# An antibody Fv against a group II intron maturase domain

The surface under study is made of short helices and the loops beside them, drawn from the N-terminus and the second half of the target chain. The target is a group II intron maturase-specific domain-containing protein from Actinomycetes, and the sequence may be just one domain of it.

Target: MHIGYTLGEFARWLNPIIRGWMQYYGAFYRTELYPLLKRINYYLMRWVRKKYRRLKTFKDFHRRWKQVTTAYPLFFAHWKWVQSIW

Starting Fv, heavy and light chains: VH: QVQLVQSGGEVKKPGASVKVSCKASGYIIIEYPISWVRQAPGQGLEWMGWIFELFGKIKYAQKVQGRVSMTIDTHTSTANMELRSLRSDDTAVYYCAKLDDFDDDSSSEEDMVVWGQGTTVTVSS VL: DVVMTQSPLSLPVTLGQPASISCRSSQSLLDDDGNTYLSWFQQRPGQSPRRLIYKVSNRDSGVPDRFSGSGSGTDFTLKISRVEAEDVGVYYCMQDVDDIITFGGGTKVEIK

Co-folded model of the target and the binder:
């Protein structure tokens, strides 16, 4: 048994859905979408820390999260709008 | 399928630098750590460091600390290792390897450790 | 750094007979998460290394069941129940605790 998706497979699966939400709600309801997008980041953070051993005891994880979402703002479609977990 | 294909062999003089490239295919290169390991002729494996680009984490072996730089070029899916101030005892075959870094005991194809074919670097005067 | 000591350095074996390789670490390989990060690699002549065993005793996919790993703390063993011609090569133990990787010196397995 394996853990399932790679991070890239997750992005490939989720990005069309997230882009659809951003296009449909983005013109008039963008800020109301932000709590959902932050929730996605929260689950991504938990999944990454569980999946990757070198990250689960990774001190300053929140700082590194900001670095990665800034460096790769299109890895997940919503990171250009919402990078934070909180 | 995951593959790591390395750049061709090089001959260098002491004091020069060498850059070994490792092109990844079959996965997104920033998602997993890439490790660099060298093997001097007739000798065992020596770890040089690893880079986990997605989260900006890099670790170098103490023996090469200060002389080595590891980077990832995401546009070309290529890991690069540069070793500076070469000495004759840096003569070795240099390998890149994709690490699995999972918390649990997955053994699927996408989780496997994969090695490049090796790059021979010869340092001679 | 954690020093990994392998024995023997050379291991001539008759086809079909068992082989046993020892690896000792200078400190415990038990991590704070309760796992022991000890792996075994095989390097056939002229080839890149291949992982056989991870976390002491787990075989990688495609590794024959004649390979088994055991041990704890600082003492570890790789066993080949019946050596085949394709098992010729150098075997390395490796530790991966606290993000620093070190290898044992290697054990050359050859058919006598």

All structures and outcomes here come from a model, and none is measured in an experiment. Numbering runs sequentially along each chain. Binder residues are marked heavy or light, and all others belong to the target. Each step is compared with the incumbent, the best design so far. The first incumbent is the starting Fv, which the model cannot place confidently on the target.

## The CDR-H2 and CDR-H3 loops

Step 1, heavy F55Q, is predicted to weaken binding. It trades an aromatic ring in CDR-H2 for a polar amide. Neither version has a reliable pose, so no contacts can explain the result. Heavy Phe55 stays.

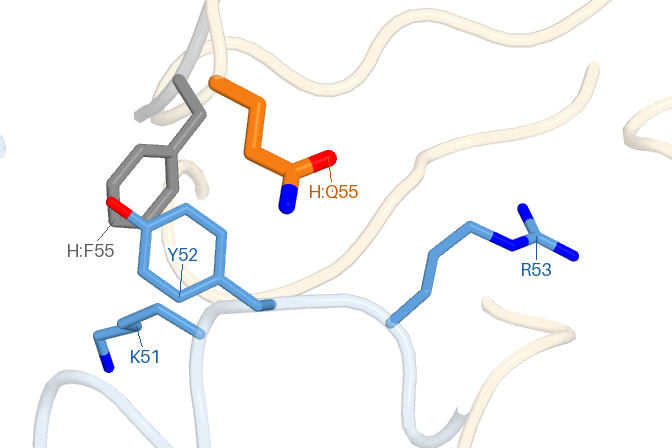
Heavy F55Q with the old binder laid onto the new pose, showing the old side chain in gray, the new one in orange, and target Lys51, Tyr52 and Arg53 in blue. Here and below, any dashes link polar atoms that lie close in one sampled model; some don't hold up in repeat predictions, and the text doesn't count them.

In step 2, heavy D103F is predicted to strengthen binding. With aspartate at this CDR-H3 position the pose is uncertain; with phenylalanine it is defined, and the ring lies against target Lys50, Lys51, Tyr52, Arg53 and Lys56. A basic patch might seem to call for an acid, but lysine and arginine have long hydrocarbon stems, which probably give the ring a good bed. This becomes the incumbent.

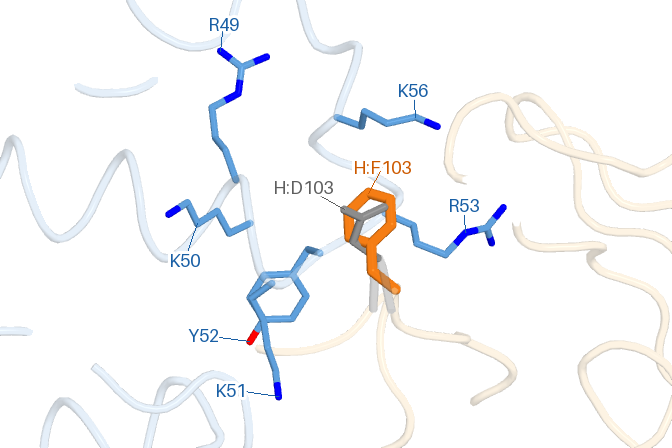
Heavy D103F with target Arg49, Lys50, Lys51, Tyr52, Arg53 and Lys56.

Step 3 makes the neighboring substitution, heavy F102E, and is predicted to weaken binding. Heavy Phe102 rests on target Lys51 and Tyr52, and with glutamate the model no longer settles on a pose. The ring's packing appears to be worth more than a charge complementary to the lysine, and it is retained.

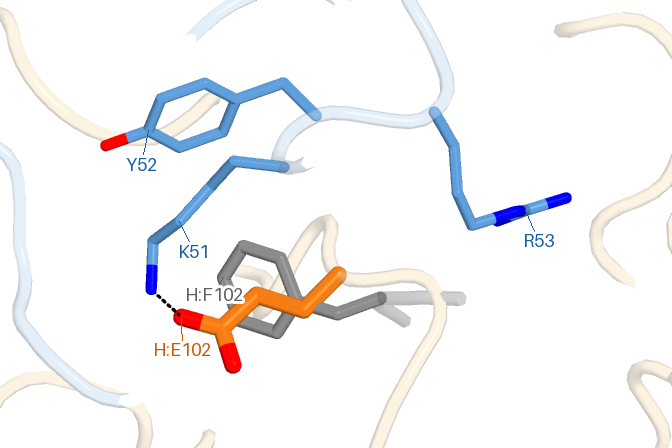
Heavy F102E with target Lys51, Tyr52 and Arg53.

Heavy E53G, step 4, is predicted to weaken binding. The CDR-H2 glutamate makes a hydrogen bond to target Tyr72, whereas the glycine variant has no dependable pose. Glycine removes the bonding group and loosens the backbone, and either could matter. The incumbent stands.

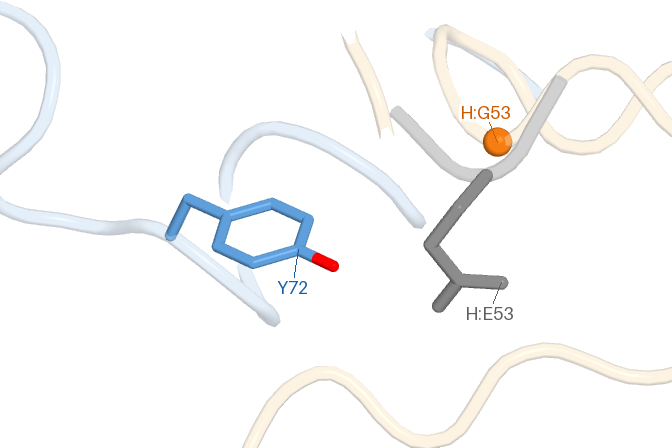
Heavy E53G with target Tyr72.

## Acidic residues in CDR-L1 and CDR-H3

Step 5, light D32S, is predicted to leave binding about the same. The CDR-L1 salt bridge to target Lys56 becomes a hydrogen bond. Elsewhere, light Asp31 gains a salt bridge to Arg53 and heavy Asp104 meets Ile3, while heavy Phe55 loses Trp65. A neutral polar partner seems sufficient here, but with no gain the substitution is not kept.

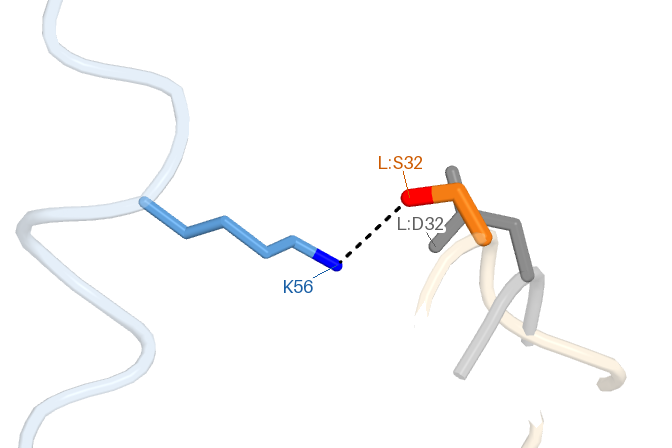
Light D32S with target Lys56.

For step 6, heavy E110S + light D32S, predicted binding is again essentially unchanged. Heavy Glu110 in CDR-H3 lies against target Thr6, which the shorter serine scarcely reaches. Light Ser32 once more hydrogen-bonds to Lys56 in place of the salt bridge, and heavy Pro33 loses contact with Arg54. Neither acid looks essential in this background, though both remain in the incumbent.

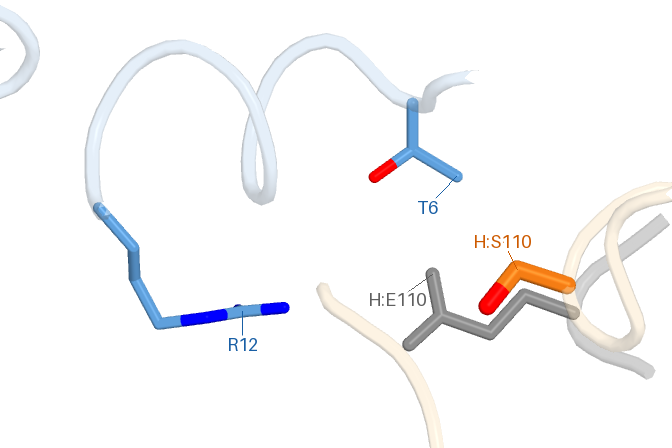
Heavy E110S with target Thr6 and Arg12.

## CDR-H2 and CDR-H1 along the target's aromatic residues

Step 7, heavy F55S, is predicted to strengthen binding. The phenylalanine sits among target Val48, Leu55, Phe61, Trp65 and Val68, while serine only grazes Leu55, Phe58 and Arg64. Around it the contacts shift. Heavy Glu53 gains a salt bridge and a backbone hydrogen bond to Arg64, and heavy Ile28 reaches Phe75. Heavy Gly56 loses its backbone bond to Arg64, heavy Leu54 leaves Tyr72, and heavy Pro33 leaves Arg54.

Giving up so much hydrophobic contact would usually be costly, so the small side chain may let the loop seat better. Glutamine in step 1 is larger and was tested before heavy Phe103 was present, so the results need not conflict. Serine is carried forward.

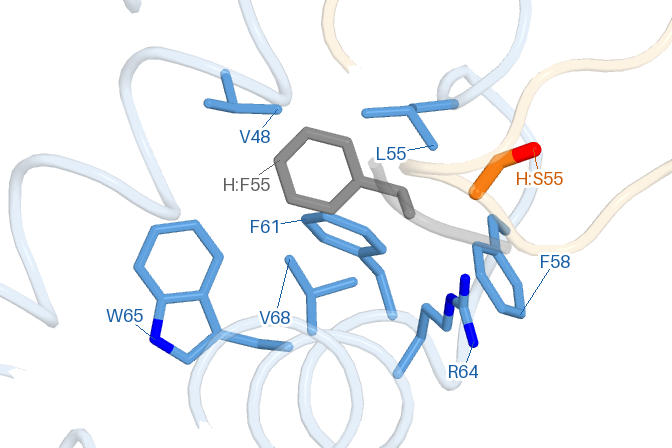
Heavy F55S with target Val48, Leu55, Phe58, Phe61, Arg64, Trp65 and Val68.

Heavy Y32H, in step 8, is predicted to strengthen binding. The CDR-H1 tyrosine only brushes target Thr6, Lys51 and Tyr52, and histidine makes no consistent target contact. Heavy Ser55, meanwhile, settles against Phe58. Any benefit is probably indirect, perhaps from a smaller ring giving nearby loops room. Histidine joins the incumbent.

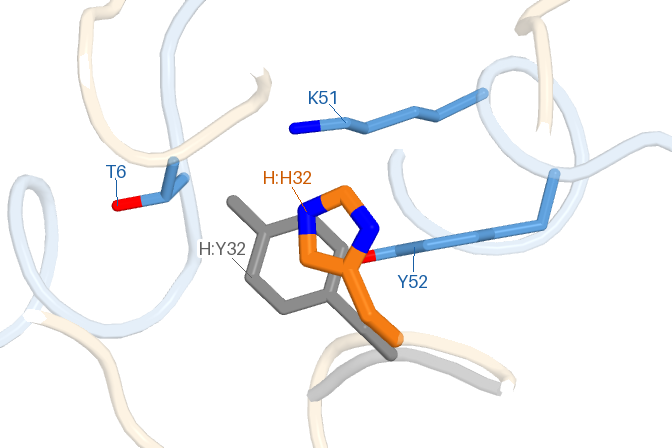
Heavy Y32H with target Thr6, Lys51 and Tyr52.

## Around target Arg54 and the CDR-H1 edge

Step 9, heavy D100E + light D99H, is predicted to weaken binding severely. Both aspartates, in CDR-H3 and CDR-L3 respectively, form salt bridges with target Arg54. With one lengthened and the other replaced by a mostly neutral ring, the pose becomes uncertain. Disturbing both partners of the arginine is a plausible cause, but their shares cannot be separated. Neither substitution is kept.

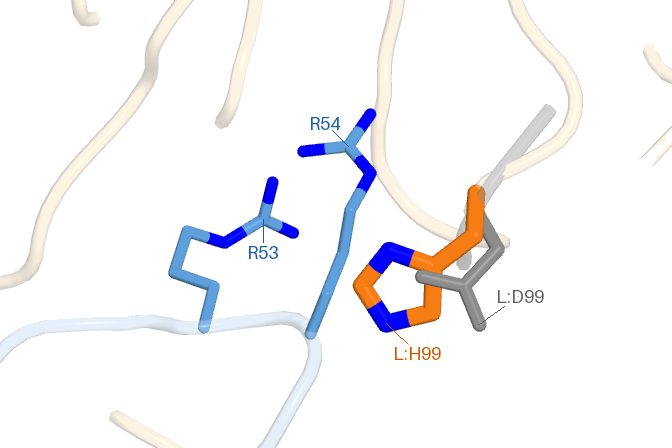
Light D99H with target Arg53 and Arg54.

In step 10, light D99N alone is predicted to strengthen binding. The salt bridge to target Arg54 becomes a hydrogen bond, so this position does not need a charge. Asparagine keeps the reach of aspartate and may ease repulsion among the binder's many acids. This is the new incumbent.

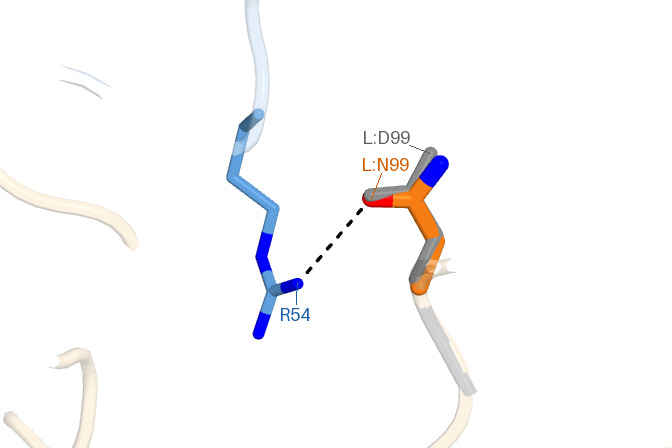
Light D99N with target Arg54.

Heavy E31V + light N99E, step 11, is predicted to weaken binding sharply. Heavy Glu31 in CDR-H1 hydrogen-bonds to the backbone of target Leu7 and Gly8 and lies against Leu7 and Phe75. Valine keeps only the Leu7 packing and a main-chain bond to Tyr52. Light Glu99 hardly meets Arg54, despite its charge.

Heavy Glu53 also loses its bond to Tyr72, heavy Ile30 leaves Phe75, and heavy Leu54 swaps Trp65 for Leu55. Both substitutions remove hydrogen bonds, so either could be responsible, and both are discarded.

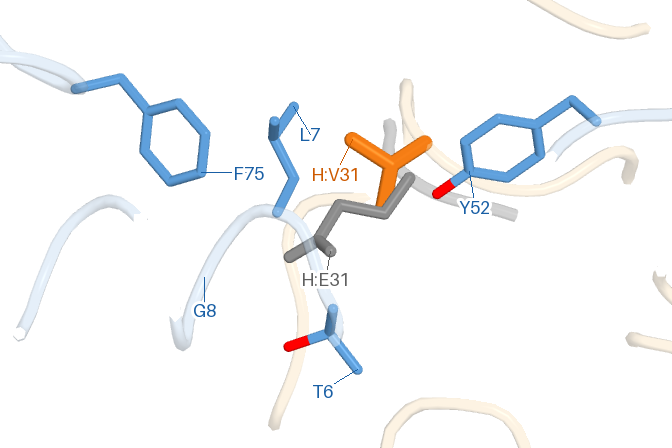
Heavy E31V with target Thr6, Leu7, Gly8, Tyr52 and Phe75.

## Hydrophobic positions across the loops

Step 12, heavy I30L + heavy I58Q, is predicted to strengthen binding. In CDR-H1, leucine lies against target Tyr72 and Phe75 just as isoleucine does. Heavy position 58, in CDR-H2, has no persistent target contact with either side chain. The contacts do not explain the gain, and neither substitution can be credited alone. Both are carried forward.

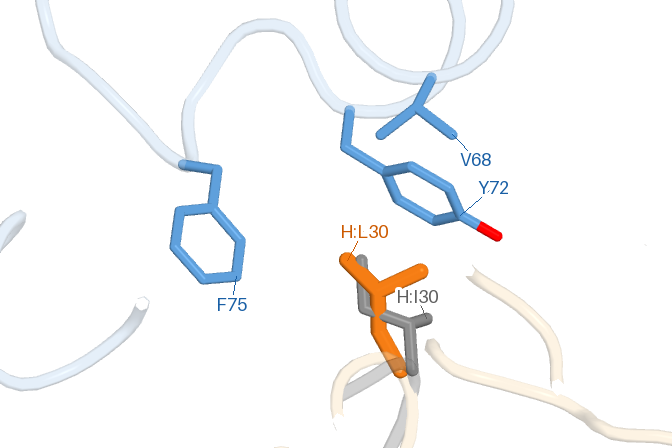
Heavy I30L with target Val68, Tyr72 and Phe75.

Light I101V, step 13, is predicted to weaken binding greatly. This CDR-L3 residue makes only glancing contact with target Arg54, before and after. Further away, heavy Pro33 meets Arg54 and heavy Asp101 gains hydrogen bonds to the backbone of Arg53 and Arg54. However, heavy Leu54 loses Trp65, heavy Ser55 loses Phe58, and light Asp31 loses its salt bridge to Arg53. The missing carbon may have helped support the loops, and isoleucine stays.

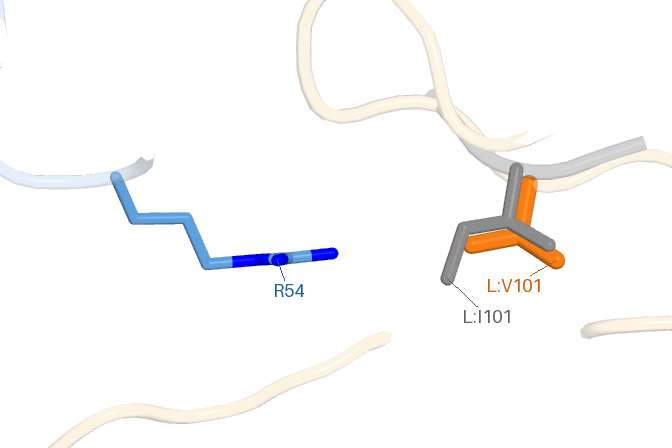
Light I101V with target Arg54.

In step 14, heavy L54W + heavy S55T is predicted to weaken binding by a wide margin. Heavy Leu54 packs against target Tyr52, Trp65 and Val68. Tryptophan drops Tyr52 but adds Leu7, Val48, Leu55 and Phe61, keeping the backbone bond to Arg64. Threonine touches Phe58 as serine does.

Heavy Ile28 gains Tyr72 and heavy Leu30 gains Val68, while heavy Glu31 loses its hydrogen bond to the Leu7 backbone. The added bulk may push the loops out of position, though the two substitutions are not tested apart. As in step 7, more contact need not mean a better fit. The pair is rejected.

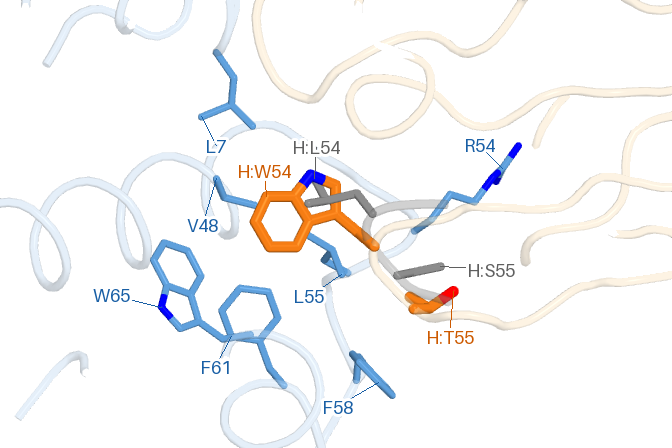
Heavy L54W + heavy S55T with target Leu7, Val48, Arg54, Leu55, Phe58, Phe61 and Trp65.

Step 15, heavy F52L, is predicted to weaken binding. The CDR-H2 ring spans target Tyr52, Arg54 and Leu55, while leucine reaches only the latter two. Heavy Pro33 picks up Tyr52 and heavy Glu110 meets Glu9, but these apparently do not make up for the lost aromatic contact. Phenylalanine remains.

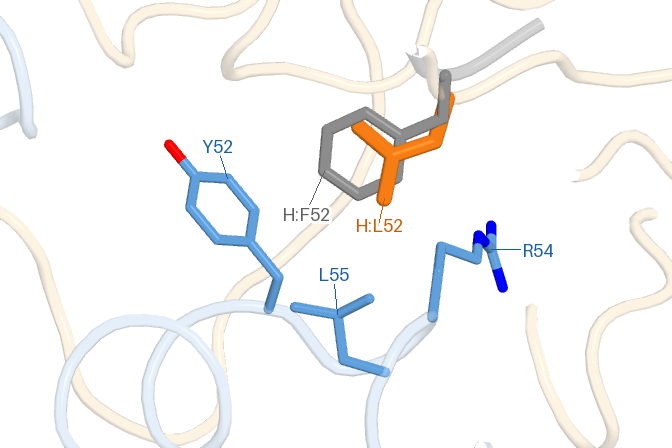
Heavy F52L with target Tyr52, Arg54 and Leu55.

## CDR-H3 beside target Lys51 to Arg53

Heavy F102S, step 16, is predicted to weaken binding substantially. Serine still touches target Lys51 but loses Tyr52. Light Asp31 and light Asn99 lose their bonds to Arg53 and Arg54, respectively, and heavy Leu54 leaves Trp65. New contacts from heavy Leu30, Pro33 and Asp101 do not compensate. Together with step 3, this suggests that the position needs a large nonpolar side chain, and the ring is kept.

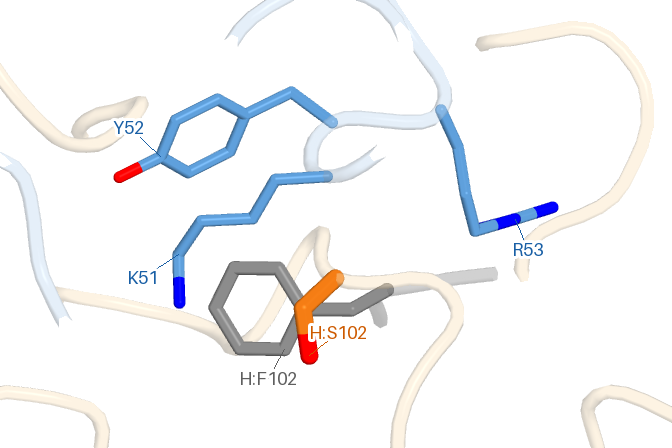
Heavy F102S with target Lys51, Tyr52 and Arg53.

Step 17, heavy D101Y, is predicted to weaken binding markedly. Aspartate only skims target Arg53, and tyrosine finds no lasting contact. Yet heavy Phe103 loses both its packing and its backbone hydrogen bond with Lys51, and heavy Leu54 loses Trp65. The aspartate probably helps shape CDR-H3 so that its rings meet the target. The incumbent is unchanged.

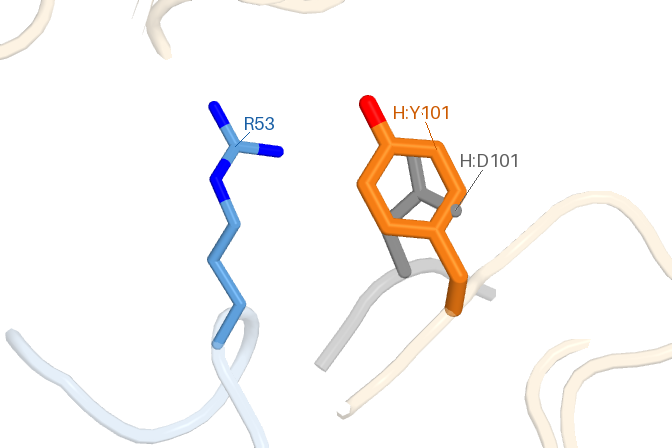
Heavy D101Y with target Arg53.

## The whole interface

The best design is the one from step 12, carrying heavy I30L + Y32H + F55S + I58Q + D103F and light D99N. It has a confidently modelled interface and is predicted to bind far better than the start.

Final Fv: VH: QVQLVQSGGEVKKPGASVKVSCKASGYIILEHPISWVRQAPGQGLEWMGWIFELSGKQKYAQKVQGRVSMTIDTHTSTANMELRSLRSDDTAVYYCAKLDDFFDDSSSEEDMVVWGQGTTVTVSS VL: DVVMTQSPLSLPVTLGQPASISCRSSQSLLDDDGNTYLSWFQQRPGQSPRRLIYKVSNRDSGVPDRFSGSGSGTDFTLKISRVEAEDVGVYYCMQDVDNIITFGGGTKVEIK

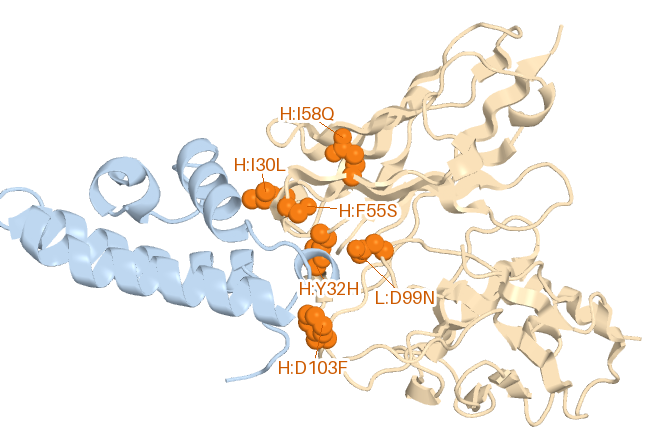
The final complex, with the target in pale blue, the binder in pale orange, and side chains that differ from the start as orange spheres.

The predictions favor aromatic rings on the target's basic stretch from Lys50 to Lys56. Heavy Phe103 lies along it, while heavy Phe102 and heavy Phe52 both engage target Tyr52. Polar partners surround this core: light Asp31, Asp32 and Asp96 pair with target Arg53, Arg54 and Lys56, and heavy Asp111 pairs with Lys51. Charge is not needed everywhere, since serine is tolerated at light 32 and asparagine is preferred at light 99.

On the hydrophobic side, the predictions favor modest side chains: heavy Leu54 on target Trp65 and Val68, a small heavy Ser55 beside Phe58, and an aliphatic residue at heavy 30 on Tyr72 and Phe75. Heavy Glu53 ties down target Arg64 and Tyr72, and heavy Glu31 bonds to the backbone of Leu7 and Gly8.

The changes to avoid, by these predictions, are removing the key rings or the heavy Glu53 side chain, enlarging heavy 54 and 55 together, and altering both partners of target Arg54 at heavy 100 and light 99 at once. Heavy Asp101 and light Ile101 are also best left alone: they make little target contact, but appear to hold in place the loops that do.